The target is a plasmid pRiA4b ORF-3 family protein from Paenibacillus: MAVYLFKITNKHRKSIWRKIEIQETQTLGDFDKMIRESFGYEEDHLSEFYRGKVWSTTGYGEIEPGGKGRGANKKIKDLKLQRGDKLEYVYDFGESHISLIELMDIGVEQAGVTYPRVIEKNKQRNKYCEQCKSKGKKQVAVYNVYYFEAESLEQLCEPCMESIEEDIDATEIVY

The starting design is a 65-residue minibinder: MKTFEEFLEEFAEAGNKGDVKEMKAVYEEAKAQGEILTEEDLLEAFKNLPGYNKEYVRYFFKKFN

The two are predicted to dock like this:
Amino acid sequence: MAVYLFKITNKHRKSIWRKIEIQETQTLGDFDKMIRESFGYEEDHLSEFYRGKVWSTTGYGEIEPGGKGRGANKKIKDLKLQRGDKLEYVYDFGESHISLIELMDIGVEQAGVTYPRVIEKNKQRNKYCEQCKSKGKKQVAVYNVYYFEAESLEQLCEPCMESIEEDIDATEIVY
Amino acid sequence: MKTFEEFLEEFAEAGNKGDVKEMKAVYEEAKAQGEILTEEDLLEAFKNLPGYNKEYVRYFFKKFN
């Protein structure tokens, strides 16, 4: 069974990328799930893959959370891609979070491997928990934390974020 | 002749089904009768629905209008 190797790059933060492997019989719905997991996108907005530019006539159809929508069941092999071909992907049709996608290679599946999978990602440039830093400790930050009262942002590790007793909005840092 | 509100309801029903072709048909029928369905009007009509239902409105205006 053929396995497609894609590189997905966040258009707005081009240093953030993943290489993923997906089987030819898996779907754009499966690919969508991998992109959402890779870039911290939740299952709360529509997405769509395009053969050309986002919002052009080359879209494969919208994908809903949970695998519904006109685009979700299209198989990777049915896109008729060749090495070097490019796609675009959008998450959230209001804010338009765009990923750039390139087919890097087509290979053969490996026995005992579960697909789809991430095989490589960008070099992680750590950000550090600001509260741990104030105590002379160095912990990698996991959350961007917005304090509604102070209208300020802070980057924290999970224990420090979980200890906060006021209203906040915490989102995972995408590395 | 349909009212502006009747067009909003028909557009909303098509959007809830994900029927983008019907959304376009309703939009064009309204336009032919002098009723312009704006994105703002439609998002306000859908304000209390789950987020992805409102995104069919955004999809329509990104792709077909």

The site is made mostly of loops. The target offers nonpolar surface at L46, P65, W55 and F93, set among the acidic D44, E48, E62, E64 and D92, along with H45 and R70. The binder meets it with its fourth helix. Everything said here about binding comes from scoring a predicted interface, so structures and outcomes alike are computed, not measured. Each step is compared with the parent, the best design up to that point.

Binder K62 rests against target W55. What does an aromatic ring do here, with K62Y?

Prediction: Binding is computed to be about the same, and the parent stays. The binder takes a different pose, with Y62 against target H97, so this step says little about how a ring would suit W55.

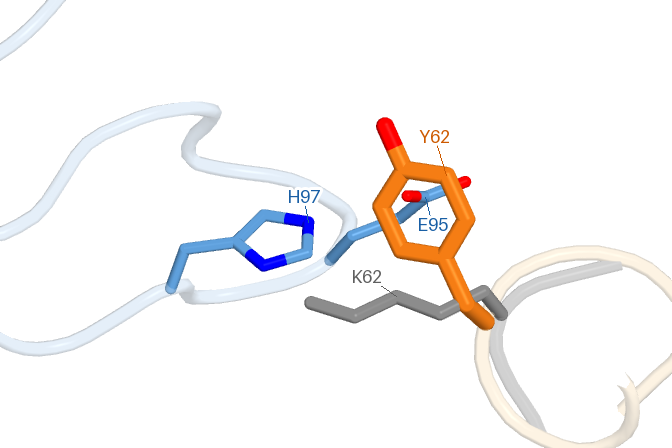
K62Y near target E95 and H97, with the old binder laid onto the new pose; the old side chain is gray, the new one orange and target residues blue. Throughout, dashed lines are the polar contacts of just the one model drawn; the discussion ignores those that don't recur across predictions.

Binder Y56 lies against target L46 and E62 and hydrogen bonds to E64. With two acids so close, how does Y56R fare?

Prediction: Predicted binding is weaker, and Y56 is kept. No reliable pose emerges. Perhaps a positive charge cannot replace the fit of the flat ring against target L46.

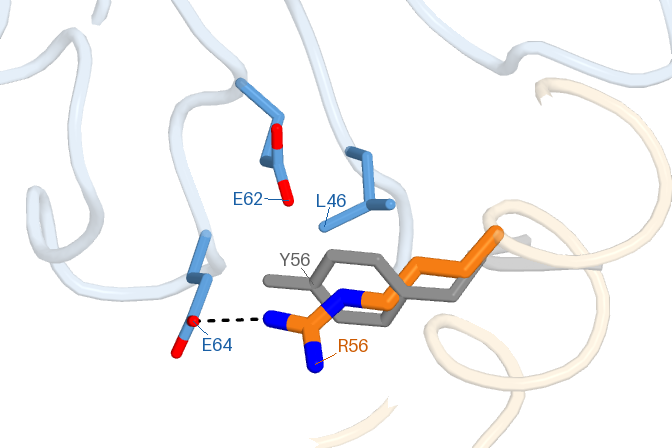
Y56R with target L46, E62 and E64.

Binder Y59 hydrogen bonds to target E48 and R70 and contacts E48, E62 and F93. What happens when Y59F removes its hydroxyl?

Prediction: The change is predicted to be harmless, but brings no gain and is not kept. F59 meets target Y146 and L153 in another pose, so we cannot conclude that the hydroxyl is dispensable at the original site.

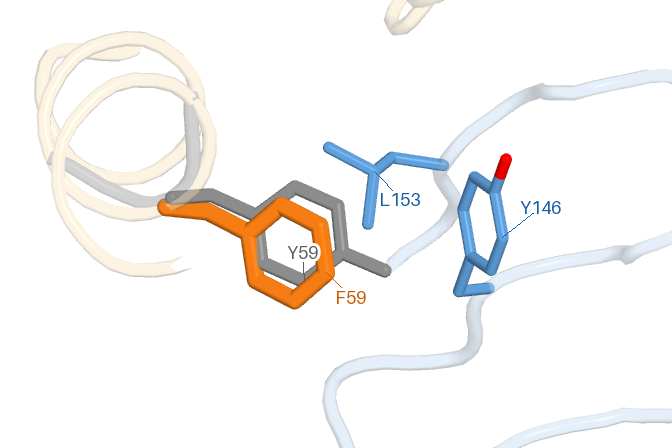
Y59F with target Y146 and L153, the old binder laid onto the new pose.

And if Y59M gives up both those hydrogen bonds and the ring beside target F93?

Prediction: The variant scores about level with the parent, which remains. Again the binder relocates, with M59 touching target N144 and L153. Similar outcomes can conceal different interfaces.

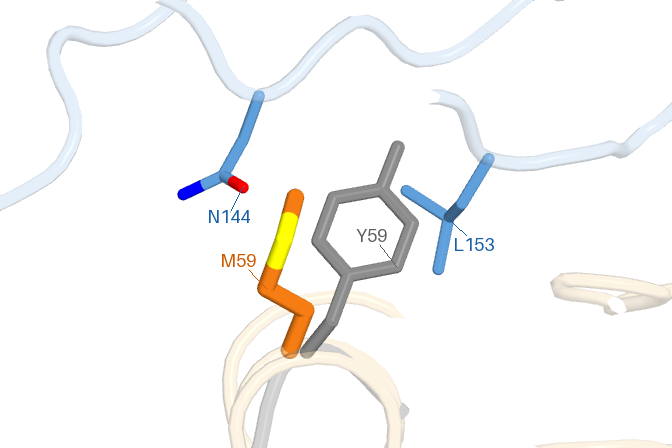
Y59M with target N144 and L153, the old binder laid onto the new pose.

Binder E55 nestles among target H45, L46 and F93, hydrogen bonding to H45 and to the backbone of the other two. It also lies near the like-charged target D92. How does E55V shift that balance?

Prediction: The change is computed to be unfavorable and is dropped. The binder has no dependable placement. Valine's side chain cannot hydrogen bond, which probably costs more than removing the repulsion saves.

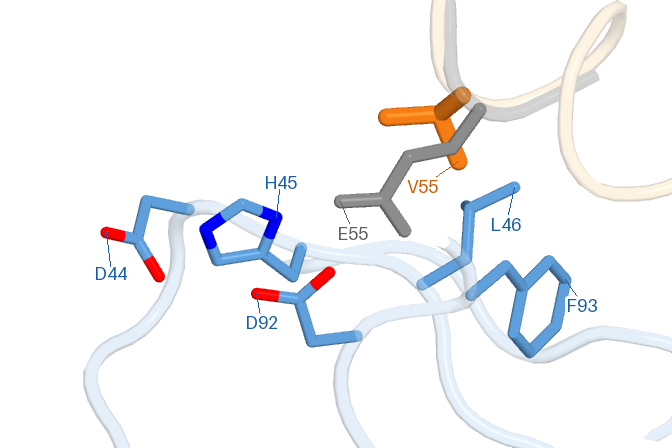
E55V laid onto the earlier pose, with target H45, L46, D92 and F93.

What if E55D keeps the acid that bonds to target H45, L46 and F93, but shortens it by one carbon?

Prediction: Predicted binding is stronger, and this becomes the parent. D55 retains the same contacts, while binder Y52 gains a backbone-to-backbone hydrogen bond with target D44 and binder K63 bonds to target Y50. The shorter reach may let the helix seat better.

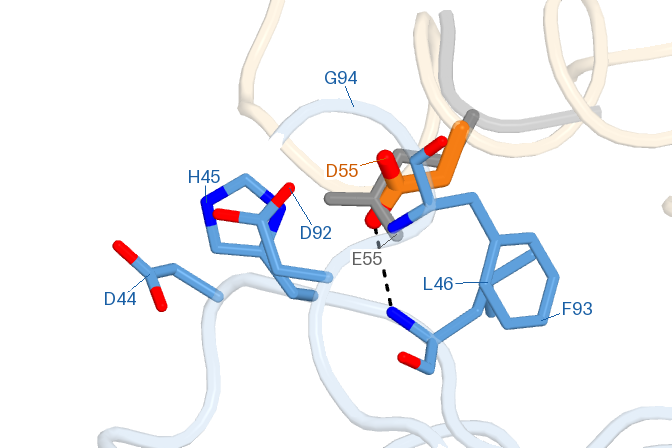
E55D with target D44, H45, L46, D92 and F93.

Binder D55 now holds target H45 and the backbone of L46 and F93. Can a small neutral polar residue serve, as in D55T?

Prediction: It scores far below the parent, and D55 stays. No trustworthy pose is found. A single hydroxyl seems a poor substitute for two charged oxygens accepting several hydrogen bonds.

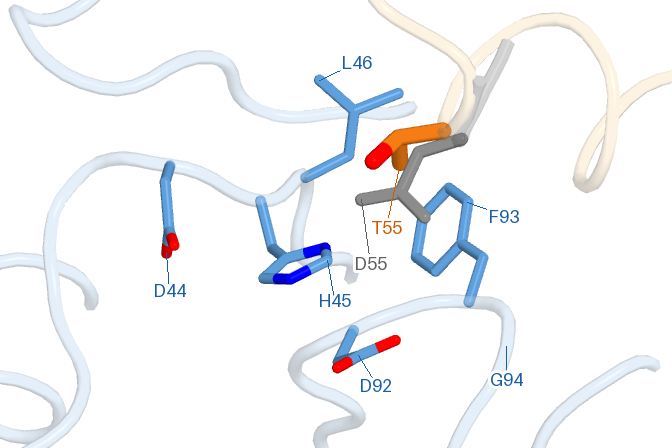
D55T laid onto the earlier pose, with target H45, L46 and F93.

Binder Y52 touches target D44, H45 and L46, and its backbone bonds to that of D44. What comes of shrinking it with Y52T?

Prediction: The change is predicted to be helpful and is carried forward. T52 keeps the same partners and the backbone bond. The ring appears unnecessary, though the contacts do not explain the gain.

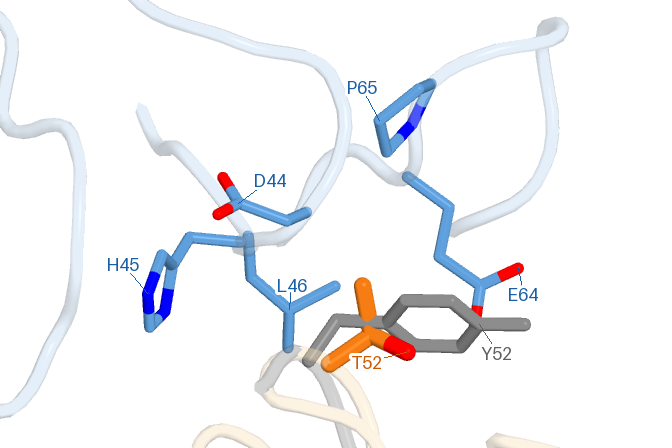
Y52T with target D44, H45, L46 and P65.

Binder K62 still leans on target W55. Does a short nonpolar side chain, K62V, suit that ring?

Prediction: Predicted binding is weaker, so lysine remains. V62 also touches target W55, and binder K63 gains packing against target Y50. Lysine may do better because its long chain and positive tip both complement an aromatic face.

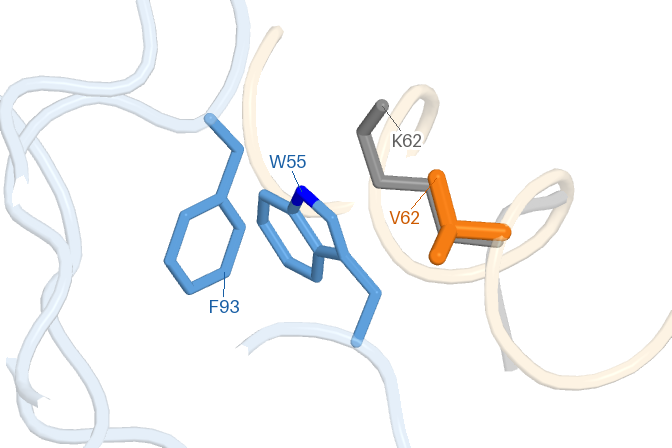
K62V with target W55 and F93.

Binder G51 only grazes target D44 and H45. What does G51K add?

Prediction: Predicted binding is essentially unchanged, and the parent stands. K51 contacts both residues and forms a salt bridge with D44, while binder T52 and Y59 reach target P65 and W55, respectively. However, the hydrogen bonds from binder T52 and K63 to the target backbone at D44 and S56 disappear. The gains and losses may cancel.

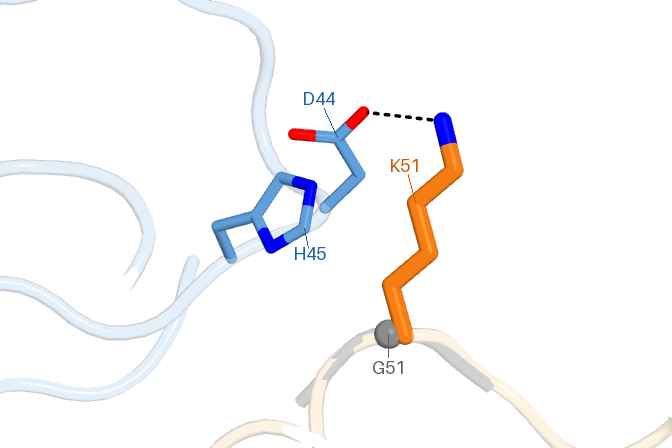
G51K with target D44 and H45.

Binder Y59 sits by target E48, E62 and F93, bonding to E48 and R70. How does this mostly acidic patch receive Y59K?

Prediction: The variant scores below the parent and is set aside. K59 makes salt bridges with target E48 and E62 and touches W55 and F93, but approaches the positive R70. Those bridges apparently do not repay the loss of a ring whose hydroxyl can bond to both acid and base.

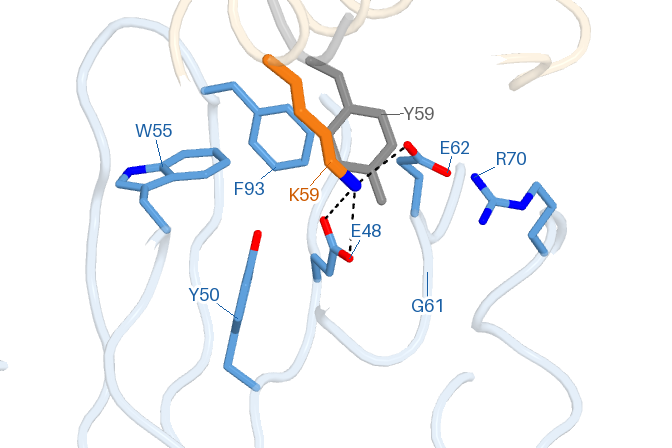
Y59K with target E48, W55, E62, R70 and F93.

Histidine can also form hydrogen bonds. Can D55H take over the aspartate's links to target H45 and the L46 and F93 backbone?

Prediction: The change is computed to be highly unfavorable, leaving the parent in place. The pose is uncertain. A bulkier, mostly neutral ring probably cannot reproduce the carboxylate's bonding geometry.

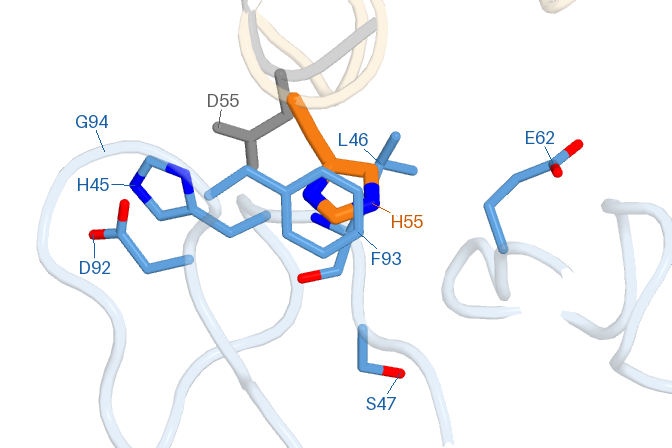
D55H laid onto the earlier pose, with target H45, L46, D92 and F93.

Binder D55 also presses against the hydrophobic target residues L46 and F93. What about offering them a large aromatic surface with D55W?

Prediction: Predicted binding is much weaker, and the change is discarded. No convincing pose results. Tryptophan is likely too large here, besides lacking the acid's hydrogen bond acceptors.

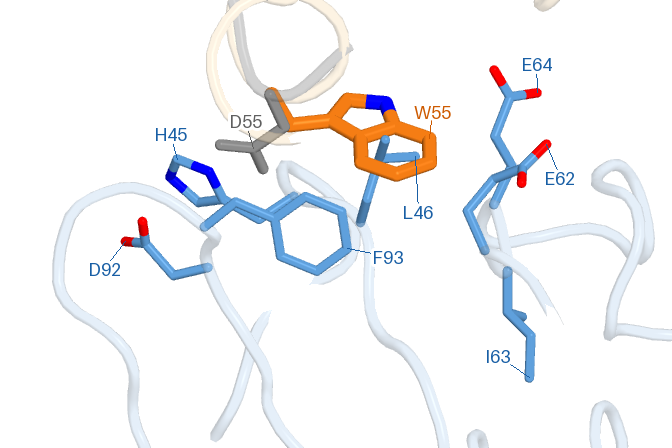
D55W laid onto the earlier pose, with target H45, L46, E62 and F93.

Back at binder Y59, which spans target E48, E62, R70 and F93, is the compact side chain of Y59V enough?

Prediction: The change is predicted to be harmful, and tyrosine stays. V59 touches target E62 and F93 but has no bonds to E48 or R70. Binder K63 trades its bond to the target S56 backbone for a salt bridge with E62. Tyrosine's reach and polar tip both seem useful in this pose.

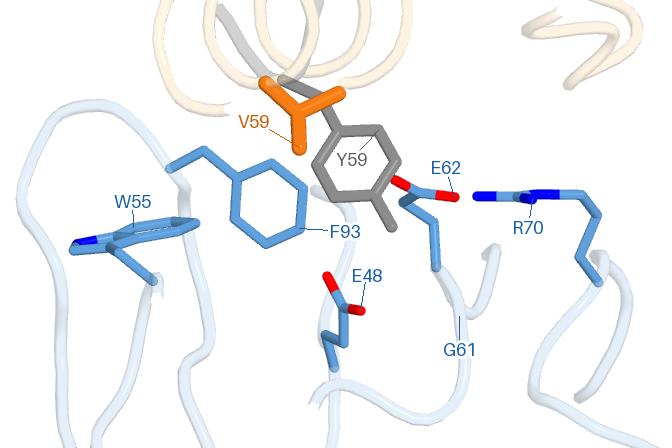
Y59V with target E48, E62, R70 and F93.

Suppose D55I puts a medium-sized hydrophobic residue where the aspartate meets target H45, L46 and F93. What follows?

Prediction: This scores far below the parent and is not retained. The binder cannot be placed with confidence. Isoleucine would presumably leave the target's backbone groups without a hydrogen bond partner.

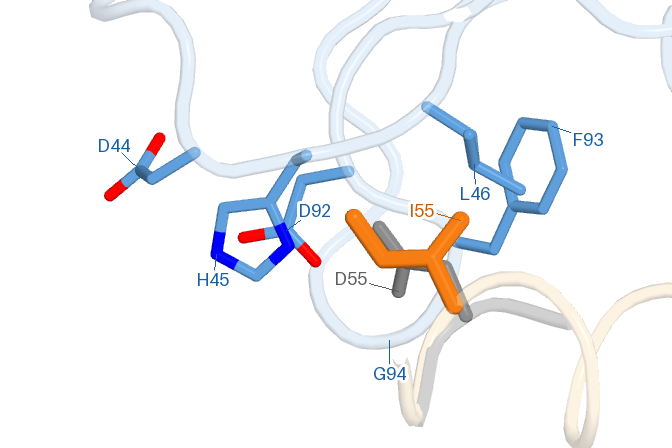
D55I laid onto the earlier pose, with target H45, L46 and F93.

Would a flexible, unbranched chain, D55M, adapt to the aspartate's niche among target H45, L46 and F93?

Prediction: Predicted binding is far weaker, and D55 is kept. M55 touches target D44, H45, L46 and P65 without the aspartate's hydrogen bonds. Binder T52 loses its backbone bond to target D44 and its contacts with H45 and L46. Binder Y59, K62 and K63 gain nonpolar contacts, but these apparently cannot replace the polar anchor.

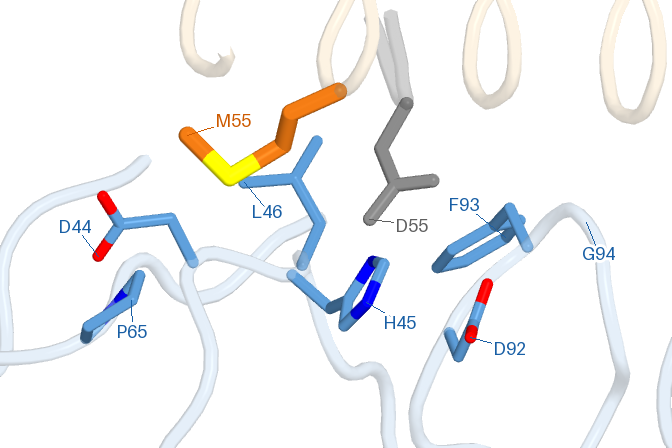
D55M with target D44, H45, L46, P65 and F93.

Binder V20, in the second helix, has no consistent contact with the target. Does V20L matter?

Prediction: The change is computed to be favorable and enters the parent. L20 just brushes target E62 and R70, and binder K62 gains contact with target F93. Leucine may fill space at the rim or adjust the binding helix, though such light contacts leave the cause open.

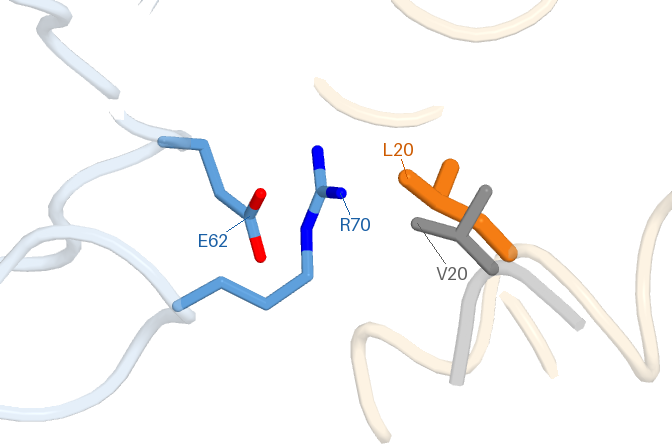
V20L with target E62 and R70.

Binder Q33 and N53 make no lasting target contacts, while G51 skims target D44 and H45. What does Q33N+G51K+N53A do?

Prediction: The combination scores above the parent and replaces it. K51 lies against target D44 and H45, with a salt bridge to D44, while N33 and A53 stay out of the interface. Binder T52 loses its backbone bond and packing with target D44, and binder K62 leaves target F93. No single change can take the credit, especially as G51K alone is neutral in an earlier parent.

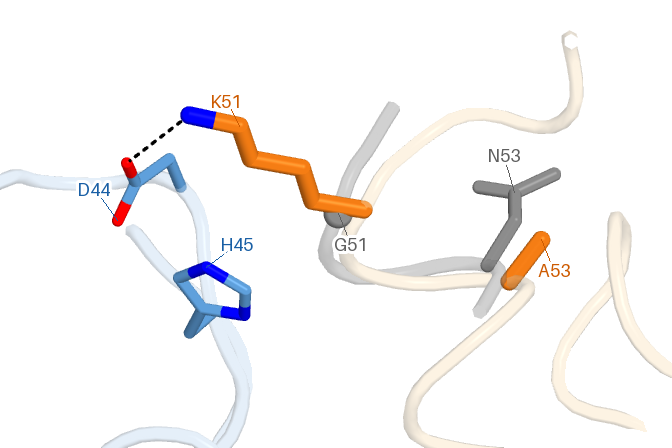
G51K+N53A with target D44 and H45.

In this parent, binder Y59 still bonds to target E48 and R70 and touches E62 and F93. How does Y59K fare in the new setting?

Prediction: Predicted binding is weaker once more, and Y59 stays. K59 forms salt bridges with target E48 and E62 and contacts W55 and F93. Binder Y56 loses its packing against target E64, and binder K63 shifts its bond from the target backbone at S56 to T57. No close approach to target R70 appears this time, so losing tyrosine's interactions explains both results better than repulsion does.

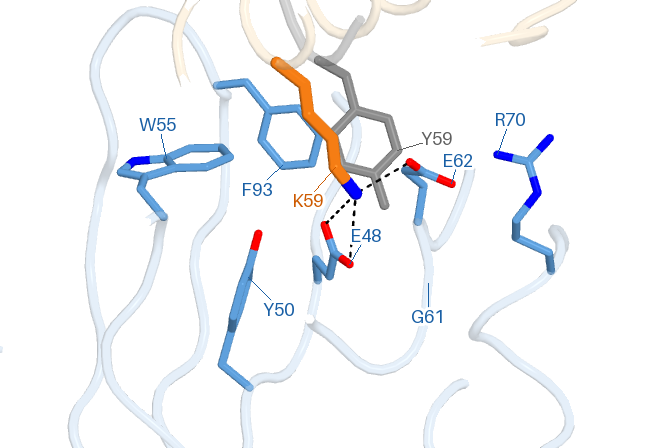
Y59K with target E48, W55, E62, R70 and F93.

The best design carries V20L+Q33N+G51K+Y52T+N53A+E55D. It has a confidently modelled interface, and its predicted binding is far stronger than that of the start.

Its sequence is: MKTFEEFLEEFAEAGNKGDLKEMKAVYEEAKANGEILTEEDLLEAFKNLPKTAKDYVRYFFKKFN

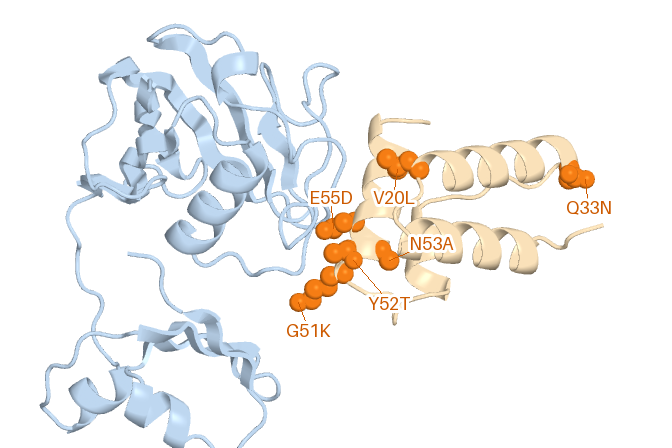
The final complex, with the target pale blue, the binder pale orange and side chains that differ from the start as orange spheres.

What, then, does this target want from a binder? Above all, the predictions favor aspartate at binder position 55, hydrogen bonding to target H45 and the backbone of L46 and F93 despite the nearby D92. Glutamate serves less well, and every nonacidic replacement tried is predicted to be harmful. They also favor tyrosine at binder positions 56 and 59, combining ring packing with hydrogen bonds, the first to target E64 and the second to E48 and R70.

Around this core, the predictions prefer the smaller threonine to tyrosine at binder position 52, lysine to valine at 62, and leucine to valine at 20. Binder K51 pairs with target D44, though its benefit appears only alongside other changes. Binder R58 against target F93 and G94, and binder K63 bonded to the target S56 backbone, complete the interface but are untested. The predictions argue against trading the polar anchor for hydrophobic bulk, and against replacing the central tyrosines with positive charges simply because the site is acidic.